Scientist: The target is a DUF3833 domain-containing protein from the Erythrobacter/Porphyrobacter group: MSRRALALLAPLALLPGGCVSTPDAATPIAQAETPRFDPFVFFLGPSRGEGVLDKVLSDPVAVAVESRGRIMIARHHQASWDAPDTRLLVLDQTVREEGKPPRERQWRLTEIAPGRYEGSLTDAIGPVTGRAEGNRLVLEYRMEGSFKVRQELTLSEDGTRAHNVLKVSQLGVTVAVLVEDIVRG

Our first template is a 67-residue minibinder: MKKKKKIKEFILYEITIRSSKRVRVFRVEVEAPESSEDLESLLENIINDYLDSYDFKDEDVEIEIEV

A model of the two together, with the target as the first chain:
């Protein structure tokens, strides 16, 4: 029974070098072929995430994310190969990290091929890329300071909840992990 | 809140269709789609019906879909 005791802390703590590992409760939803994770479906309308952010040399802090997504379609009245419909997911978020003022950010995503996404995120350097396989969506992007971010979202069987494991690395070393549960509604 | 399973849920969509000449806002309540494939079909059908019914076919439009 080592849940709260941490009695076995650092029995094998060799050479971590300031790394951050995934929290013990990191994988409540198994990867599966269905339901397929479509961000245009999951994030349309309101959703709320709650989780814990664990950063190198810091105590873990609570994070809450309120999101509202909408779909924008641009349609030309004359058919043209160089003016097709475009479909864009716009997701507005308020991120509340314990001990910091709220931050606003916006995702903009388009589907460039079945299950393949590209877009932008506030303060990201360069594009966001996304790939969906089965009930899992992986988003990747970069931030200033040579940080790489990978988010792995896994959709629940009934499609109403997603489990998000977000890892930040710098020079190949994980320096922060957020584990978050997101509920539609 | 752990949501109790409901047999059927309805979602109220707000669809704004904007052209250079006018803006129309439609509200439609539909049964929540069970899959992502169904959502794309549903929205396309609803949008096409509105574009046809309100004479937007000859205009470039921007369409916004919200819940």
């Amino acid at each position: 029974m080592s849940r709260r005791a941490l009695a076995l802390l650092a029995p094998l703590a060799l050479l971590p070098g300031g790394c951050v590992s995934t929290p013990d409760a990191a994988t409540p939803i198994a990867q599966a072929e269905t339901p397929r994770f479509d961000p245009f479906v999951f994030f349309l309308g309101p959703s709320r995430g709650e989780g814990v952010l664990d950063k190198v040399l810091s105590d873990p802090v609570a994070v809450a994310v309120e999101s509202r997504g909408r779909i924008m379609i641009a349609r030309h009245h004359q058919a043209s190969w160089d003016a097709p419909d475009t479909r864009l997911l716009v997701l507005d978020q308020t991120v509340r990290e314990e001990g910091k003022p709220p931050r606003e950010r916006q995702w903009r995503l388009t589907e460039i091929a079945p299950g393949r996404y590209e877009g932008s995120l506030t303060d990201a350097i360069g594009p966001v890329t996304g790939r969906a396989e089965g009930n899992r969506l992986v988003l990747e992007y970069r931030m200033e300071g040579s940080f790489k971010v990978r988010q792995e979202l896994t959709l629940s069987e009934d499609g109403t909840r997603a489990h998000n494991v977000l890892k930040v690395s710098q020079l190949g070393v994980t320096v922060a992990v957020l584990v978050e549960d997101i509920v539609r509604g | 809140m752990k949501k109790k399973k409901k047999i059927k849920e309805f979602i109220l969509y707000e669809i704004t269709i904007r052209s250079s000449k006018r803006v129309r806002v439609f509200r439609v309540e539909v049964e929540a789609p069970e899959s992502s494939e169904d959502l794309e079909s549903l929205l396309e059908n609803i949008i096409n019906d509105y574009l046809d019914s309100y004479d937007f076919k000859d205009e470039d439009v921007e369409i916004e879909i919200e819940v």

Where does it sit?

Colleague: Every structure and binding outcome here comes from prediction, not measurement. The binder's third strand pairs with a target strand, V61, I63 and I65 making backbone hydrogen bonds to target R75, I73 and I71. Its helix lies against target D38, V41 and R75.

Scientist: Binder E44 forms a salt bridge with target R75, and K57 grazes target H77. If E44D/K57V were the only difference, would binding remain the same?

Colleague: Yes, predicted binding is about the same, so the template stays. The shorter D44 only brushes R75, suggesting that bridge is dispensable here.

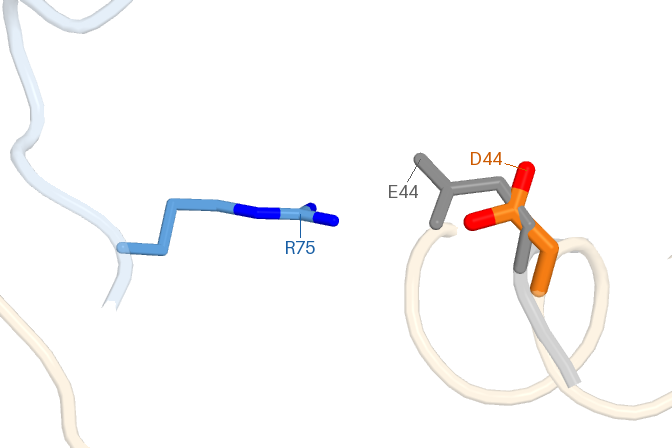
E44D near target R75, with the old side chain gray, the new orange and target residues blue. Here and below, any dashes link polar atoms that lie close in one sampled model; the text counts only contacts that most of the models share.

Scientist: Binder P33 has no steady contact, L51 rests on target R75, and E59 skims target H77. Does P33V/L51I/E59D hold on as well?

Colleague: Yes, about as well in the model, and the template stands. I51 still meets R75, and D59 brushes R75 and H77. Both conserve their chemistry, which may explain it.

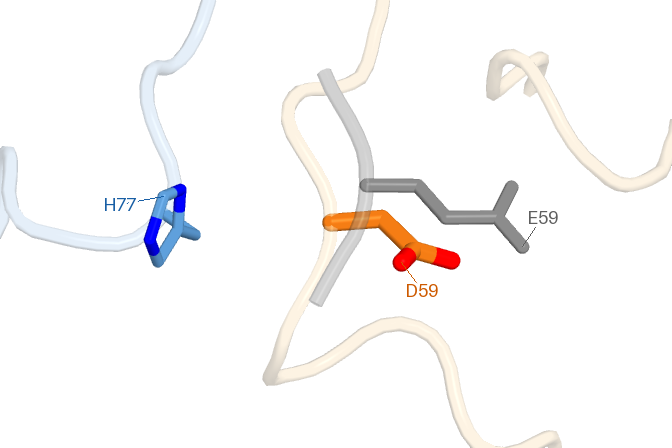
E59D near target H77.

Scientist: Binder S36, in the helix, touches target D38, while loop residue E59 grazes target H77. How would you classify the effect of S36P/E59N on binding?

Colleague: Increased, by prediction, making this the template. Binder P36 and E40 now lie against target V41, and D60 gains a hydrogen bond to target H76. Proline may suit that nonpolar valine, but neither substitution is isolated.

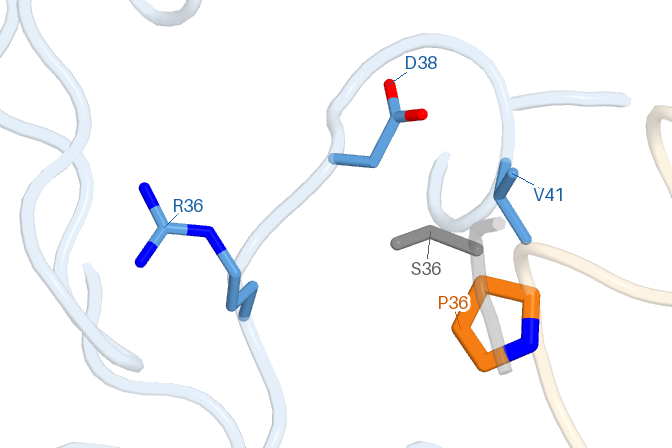
S36P with target R36, D38 and V41.

Scientist: Binder loop residue D60 hydrogen-bonds to target H76 and H77. Does D60E give better affinity than the template has?

Colleague: No, far poorer predicted affinity. E60 keeps H76 but loses the bonds to H77. The charge is identical, so the extra methylene probably misplaces the carboxylate.

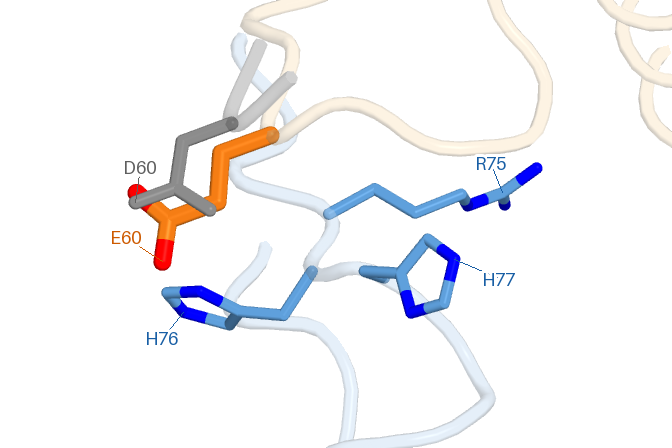
D60E with target R75, H76 and H77.

Scientist: Binder helix residue L39 now only brushes target V41. Does L39I bind less or more avidly?

Colleague: More avidly in the prediction, and it becomes the template. I39 settles against V41, perhaps because branching nearer the backbone fits this spot.

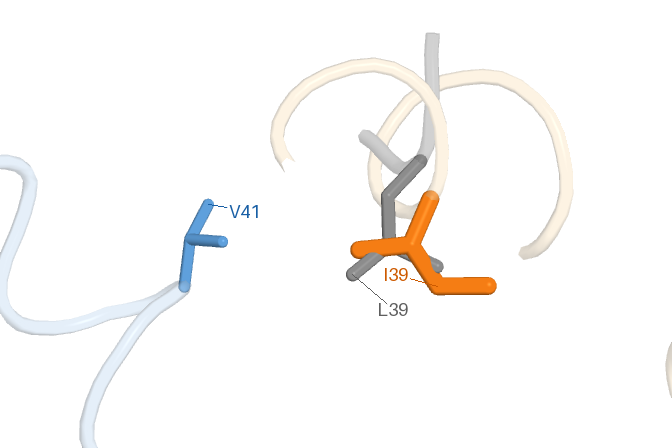
L39I beside target V41.

Scientist: Binder E9, in a loop, has no lasting target contact. With E9P alone, would binding remain the same?

Colleague: Yes, computed binding hardly moves, and the template is kept. Binder P36 picks up target G159, but P9 stays off the interface, probably why it is tolerated.

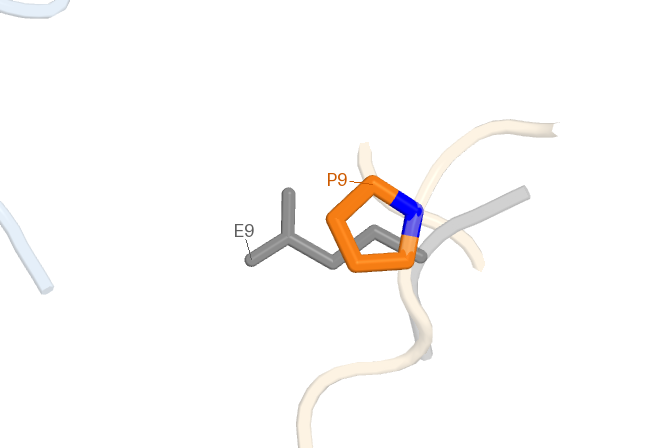
E9P, with no target residue close enough to draw.

Scientist: Binder E37, I47 and K57 lightly touch target V41, R75 and H77, respectively. Does E37A/I47Q/K57Y hold on as well as before?

Colleague: No, it is predicted to hold far less well. Q47 hydrogen-bonds to R75, but binder E44 loses its bridge there and E40 leaves V41. Glutamine may compete for the arginine, though any of these substitutions could be responsible.

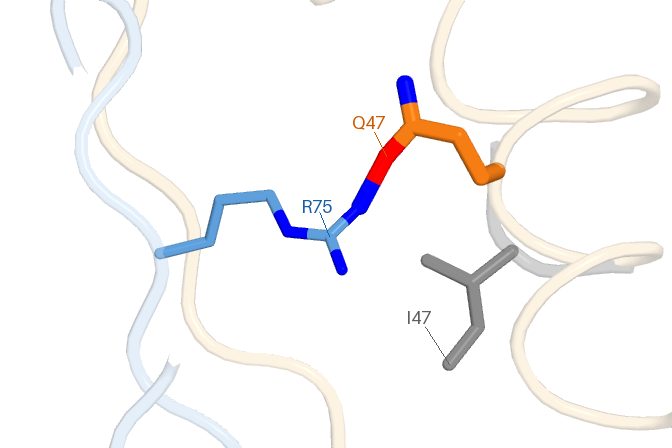
I47Q near target R75, with the old binder laid onto the new pose.

Scientist: Binder E40 touches target V41 and bridges to R87, close to the like-charged D38. Binder E64 lies on target R70 and M72, bridging to R70. How would you classify E40R/E64R?

Colleague: Predicted binding is greatly decreased, with no reliable pose. Both new arginines would face target arginines, so repulsion is plausible.

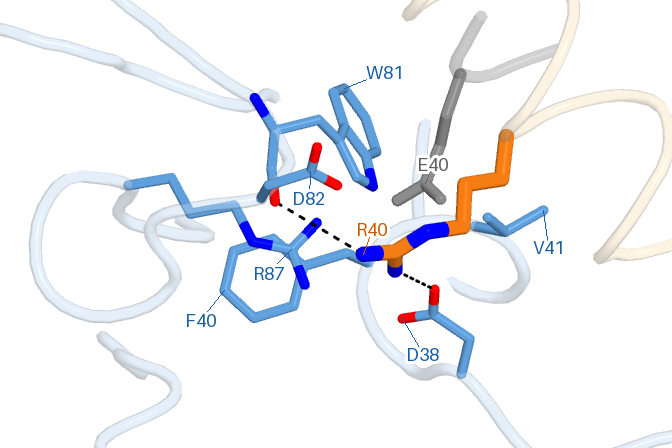
E40R with target D38, F40, V41 and R87 among its neighbors.

Scientist: Binder P36 skims target V41 and D158, and I63 pairs with target I73. Does P36K/I63W improve affinity?

Colleague: No, modelled affinity is far poorer. The binder docks differently, and neither new residue keeps a steady contact. Tryptophan may be too bulky for the paired strands, although lysine could contribute.

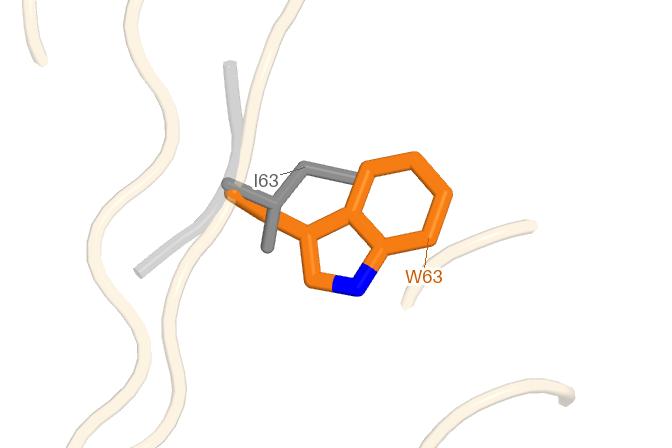
I63W, with the old binder laid onto the new pose and no target residue near enough to draw.

Scientist: Take binder E64, target R70's salt-bridge partner, by itself. Does E64K bind less or more avidly?

Colleague: Far less avidly, by prediction. K64 loses steady contact and the pose shifts, breaking binder E44's bridge to target R75 and D60's bond to the target H77 backbone. As with the earlier arginine, a positive charge here probably repels R70.

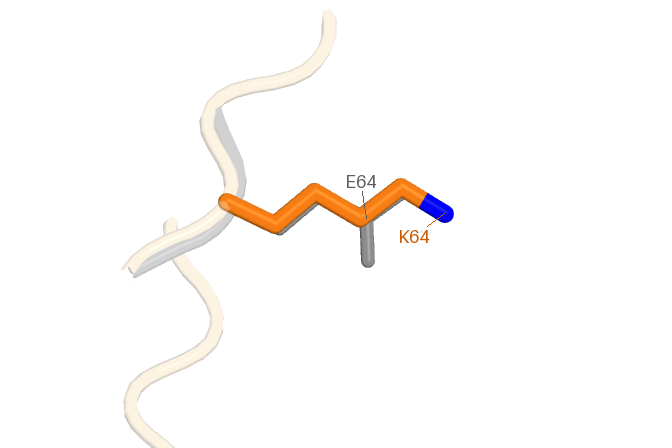
E64K, with the old binder laid onto the new pose and no target residue within drawing range.

Scientist: Binder V61 pairs its backbone with target R75. Would binding remain the same with only V61A?

Colleague: No, it is expected to fall sharply. The backbone bond survives and binder L51 gains contact with R75, so the contacts don't explain it. Alanine may support the strand less well than valine.

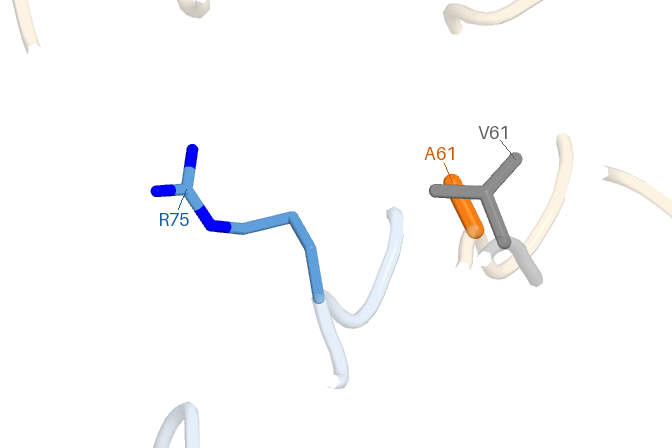
V61A beside target R75.

Scientist: Binder P36 has just glancing contact with target V41 and D158. Does P36E hold on as well?

Colleague: No, far less well in the model. E36 reaches V41 but sits near target D38, where the acids probably repel. Losing proline's rigidity may also matter.

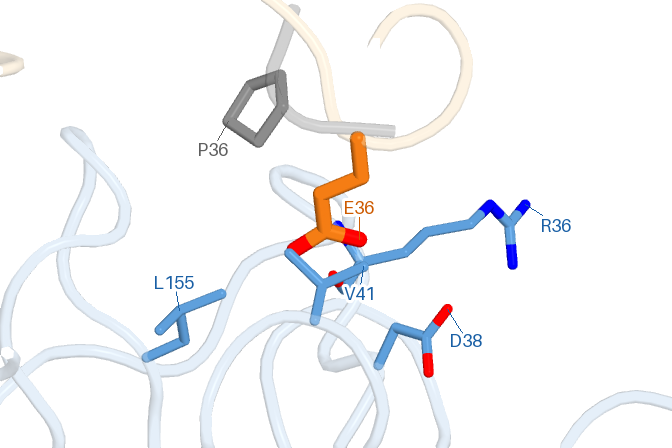
P36E with target R36, D38, V41 and L155, the old binder laid onto the new pose.

Scientist: Binder L51 grazes target R75, V61 pairs with it, and I65 pairs with target I71 while touching L44. How would you classify L51K/V61I/I65L?

Colleague: Predicted binding is sharply decreased, and no dependable pose emerges. Lysine might repel R75, or leucine might suit the strand less, but their effects can't be separated.

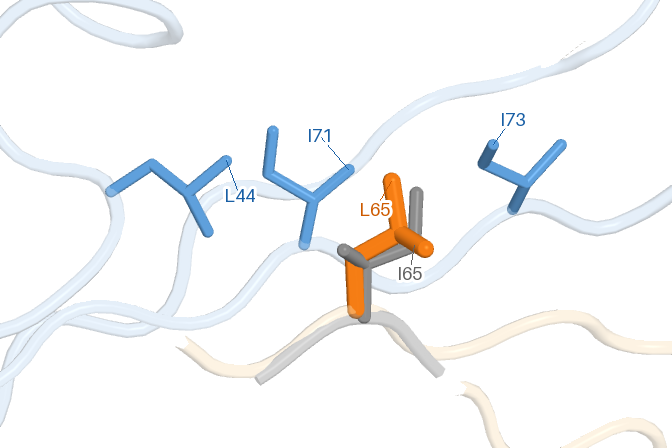
I65L with target L44, I71 and I73, the variant laid onto the earlier design's pose.

Scientist: Binder helix residue L43 just reaches target L44. Does L43V give better affinity?

Colleague: No, much poorer computed affinity. V43 meets target I73, but binder E40 leaves target V41 and N48 loses its hydrogen bond to target R75. Valine, smaller and less suited to helices, may reseat the helix.

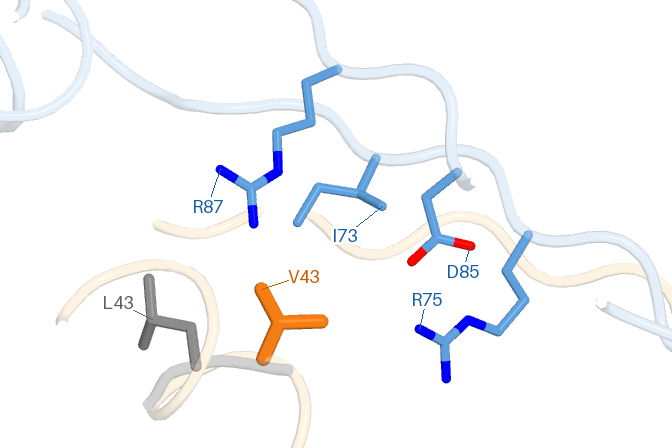
L43V with target I73, R75, D85 and R87, the old binder laid onto the new pose.

Scientist: Binder E40 bridges to target R87, and D60 hydrogen-bonds to target H77. Does E40K/D60E bind less or more avidly?

Colleague: Far less avidly, the prediction says, without a trustworthy pose. D60E is damaging alone, so lysine's share is unclear.

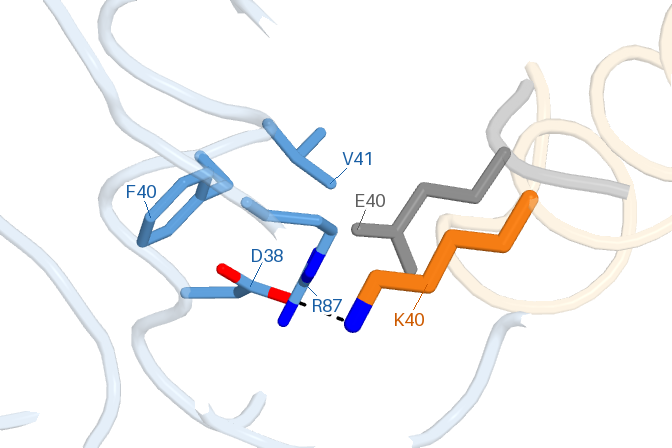
E40K with target D38, F40, V41 and R87.

Scientist: Binder I39 and E40 both touch target V41, with E40 near target D38 and R87, while E44 bridges to target R75. Does I39L/E40L/E44D hold on as well?

Colleague: Yes, and even better by prediction, so it becomes the template. Both leucines rest on V41, and D44 bridges to R75 despite nearby target D85. L40 gives up the R87 bridge but may relieve repulsion from D38, though no substitution earns the credit alone.

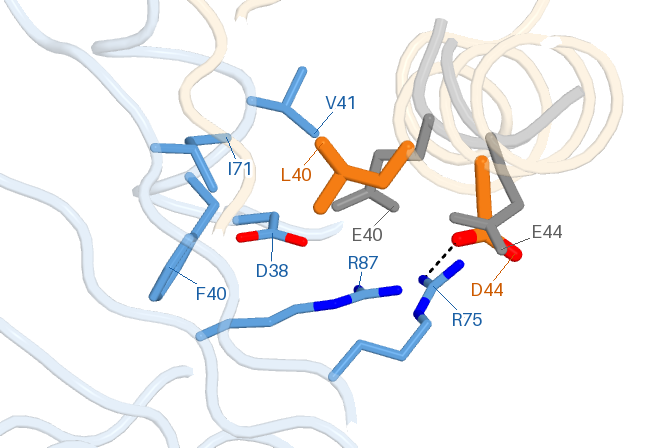
E40L and E44D with target D38, F40, V41, I71, R75 and R87.

Scientist: Binder L43 and K57 brush target L44 and H77, and I63 pairs with and leans on target I73. Would binding remain the same with L43N/K57R/I63E?

Colleague: No, it is predicted to drop steeply, leaving no reliable pose. Polar side chains at 43 and 63 probably suit that hydrophobic surface poorly.

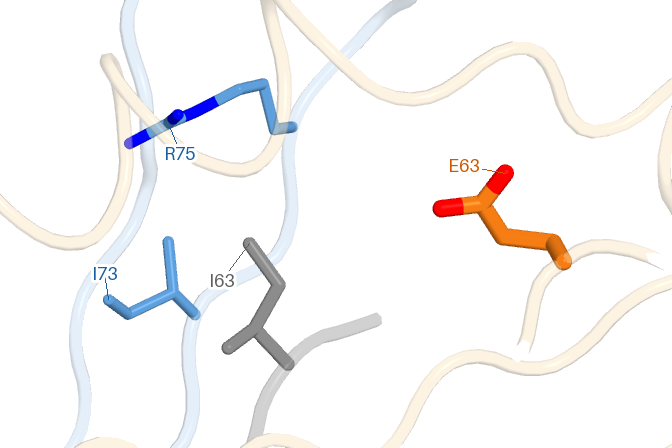
I63E with target I73 and R75, the variant laid onto the earlier design's pose.

Scientist: Which design is best overall?

Colleague: The one carrying S36P/E40L/E44D/E59N, with position 39 back to leucine. It has a confidently modelled interface and far better predicted binding than the start: MKKKKKIKEFILYEITIRSSKRVRVFRVEVEAPESPEDLLSLLDNIINDYLDSYDFKDNDVEIEIEV

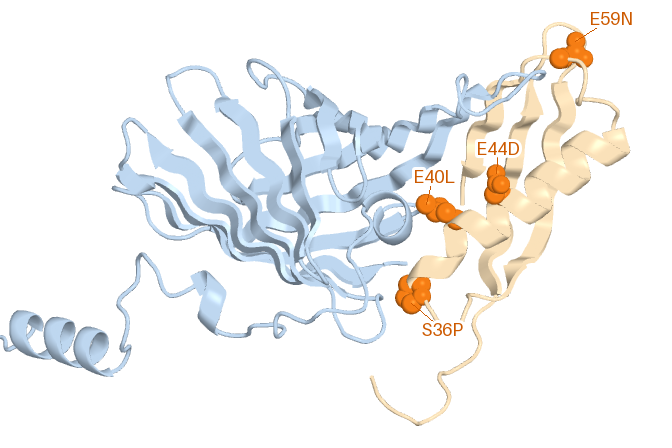
The final complex, target pale blue and binder pale orange, with side chains that differ from the start as orange spheres.

Scientist: What does this target want from a binder?

Colleague: The predictions favor a strand with beta-branched V61, I63 and I65 paired along target R75, I73 and I71, a short aspartate at 60 for target H76 and H77, and glutamate at 64 facing target R70. On the helix, they favor proline at 36, nonpolar residues at 39 and 40 against target V41, leucine at 43, and an acid at 44 with N48 toward R75. Several of these preferences rest on combined substitutions.

They disfavor positive charge at 64, glutamate at 36 or 60, and smaller side chains at 43 or 61. Less certainly, they argue against bulk or charge at 63 and basic residues at 40.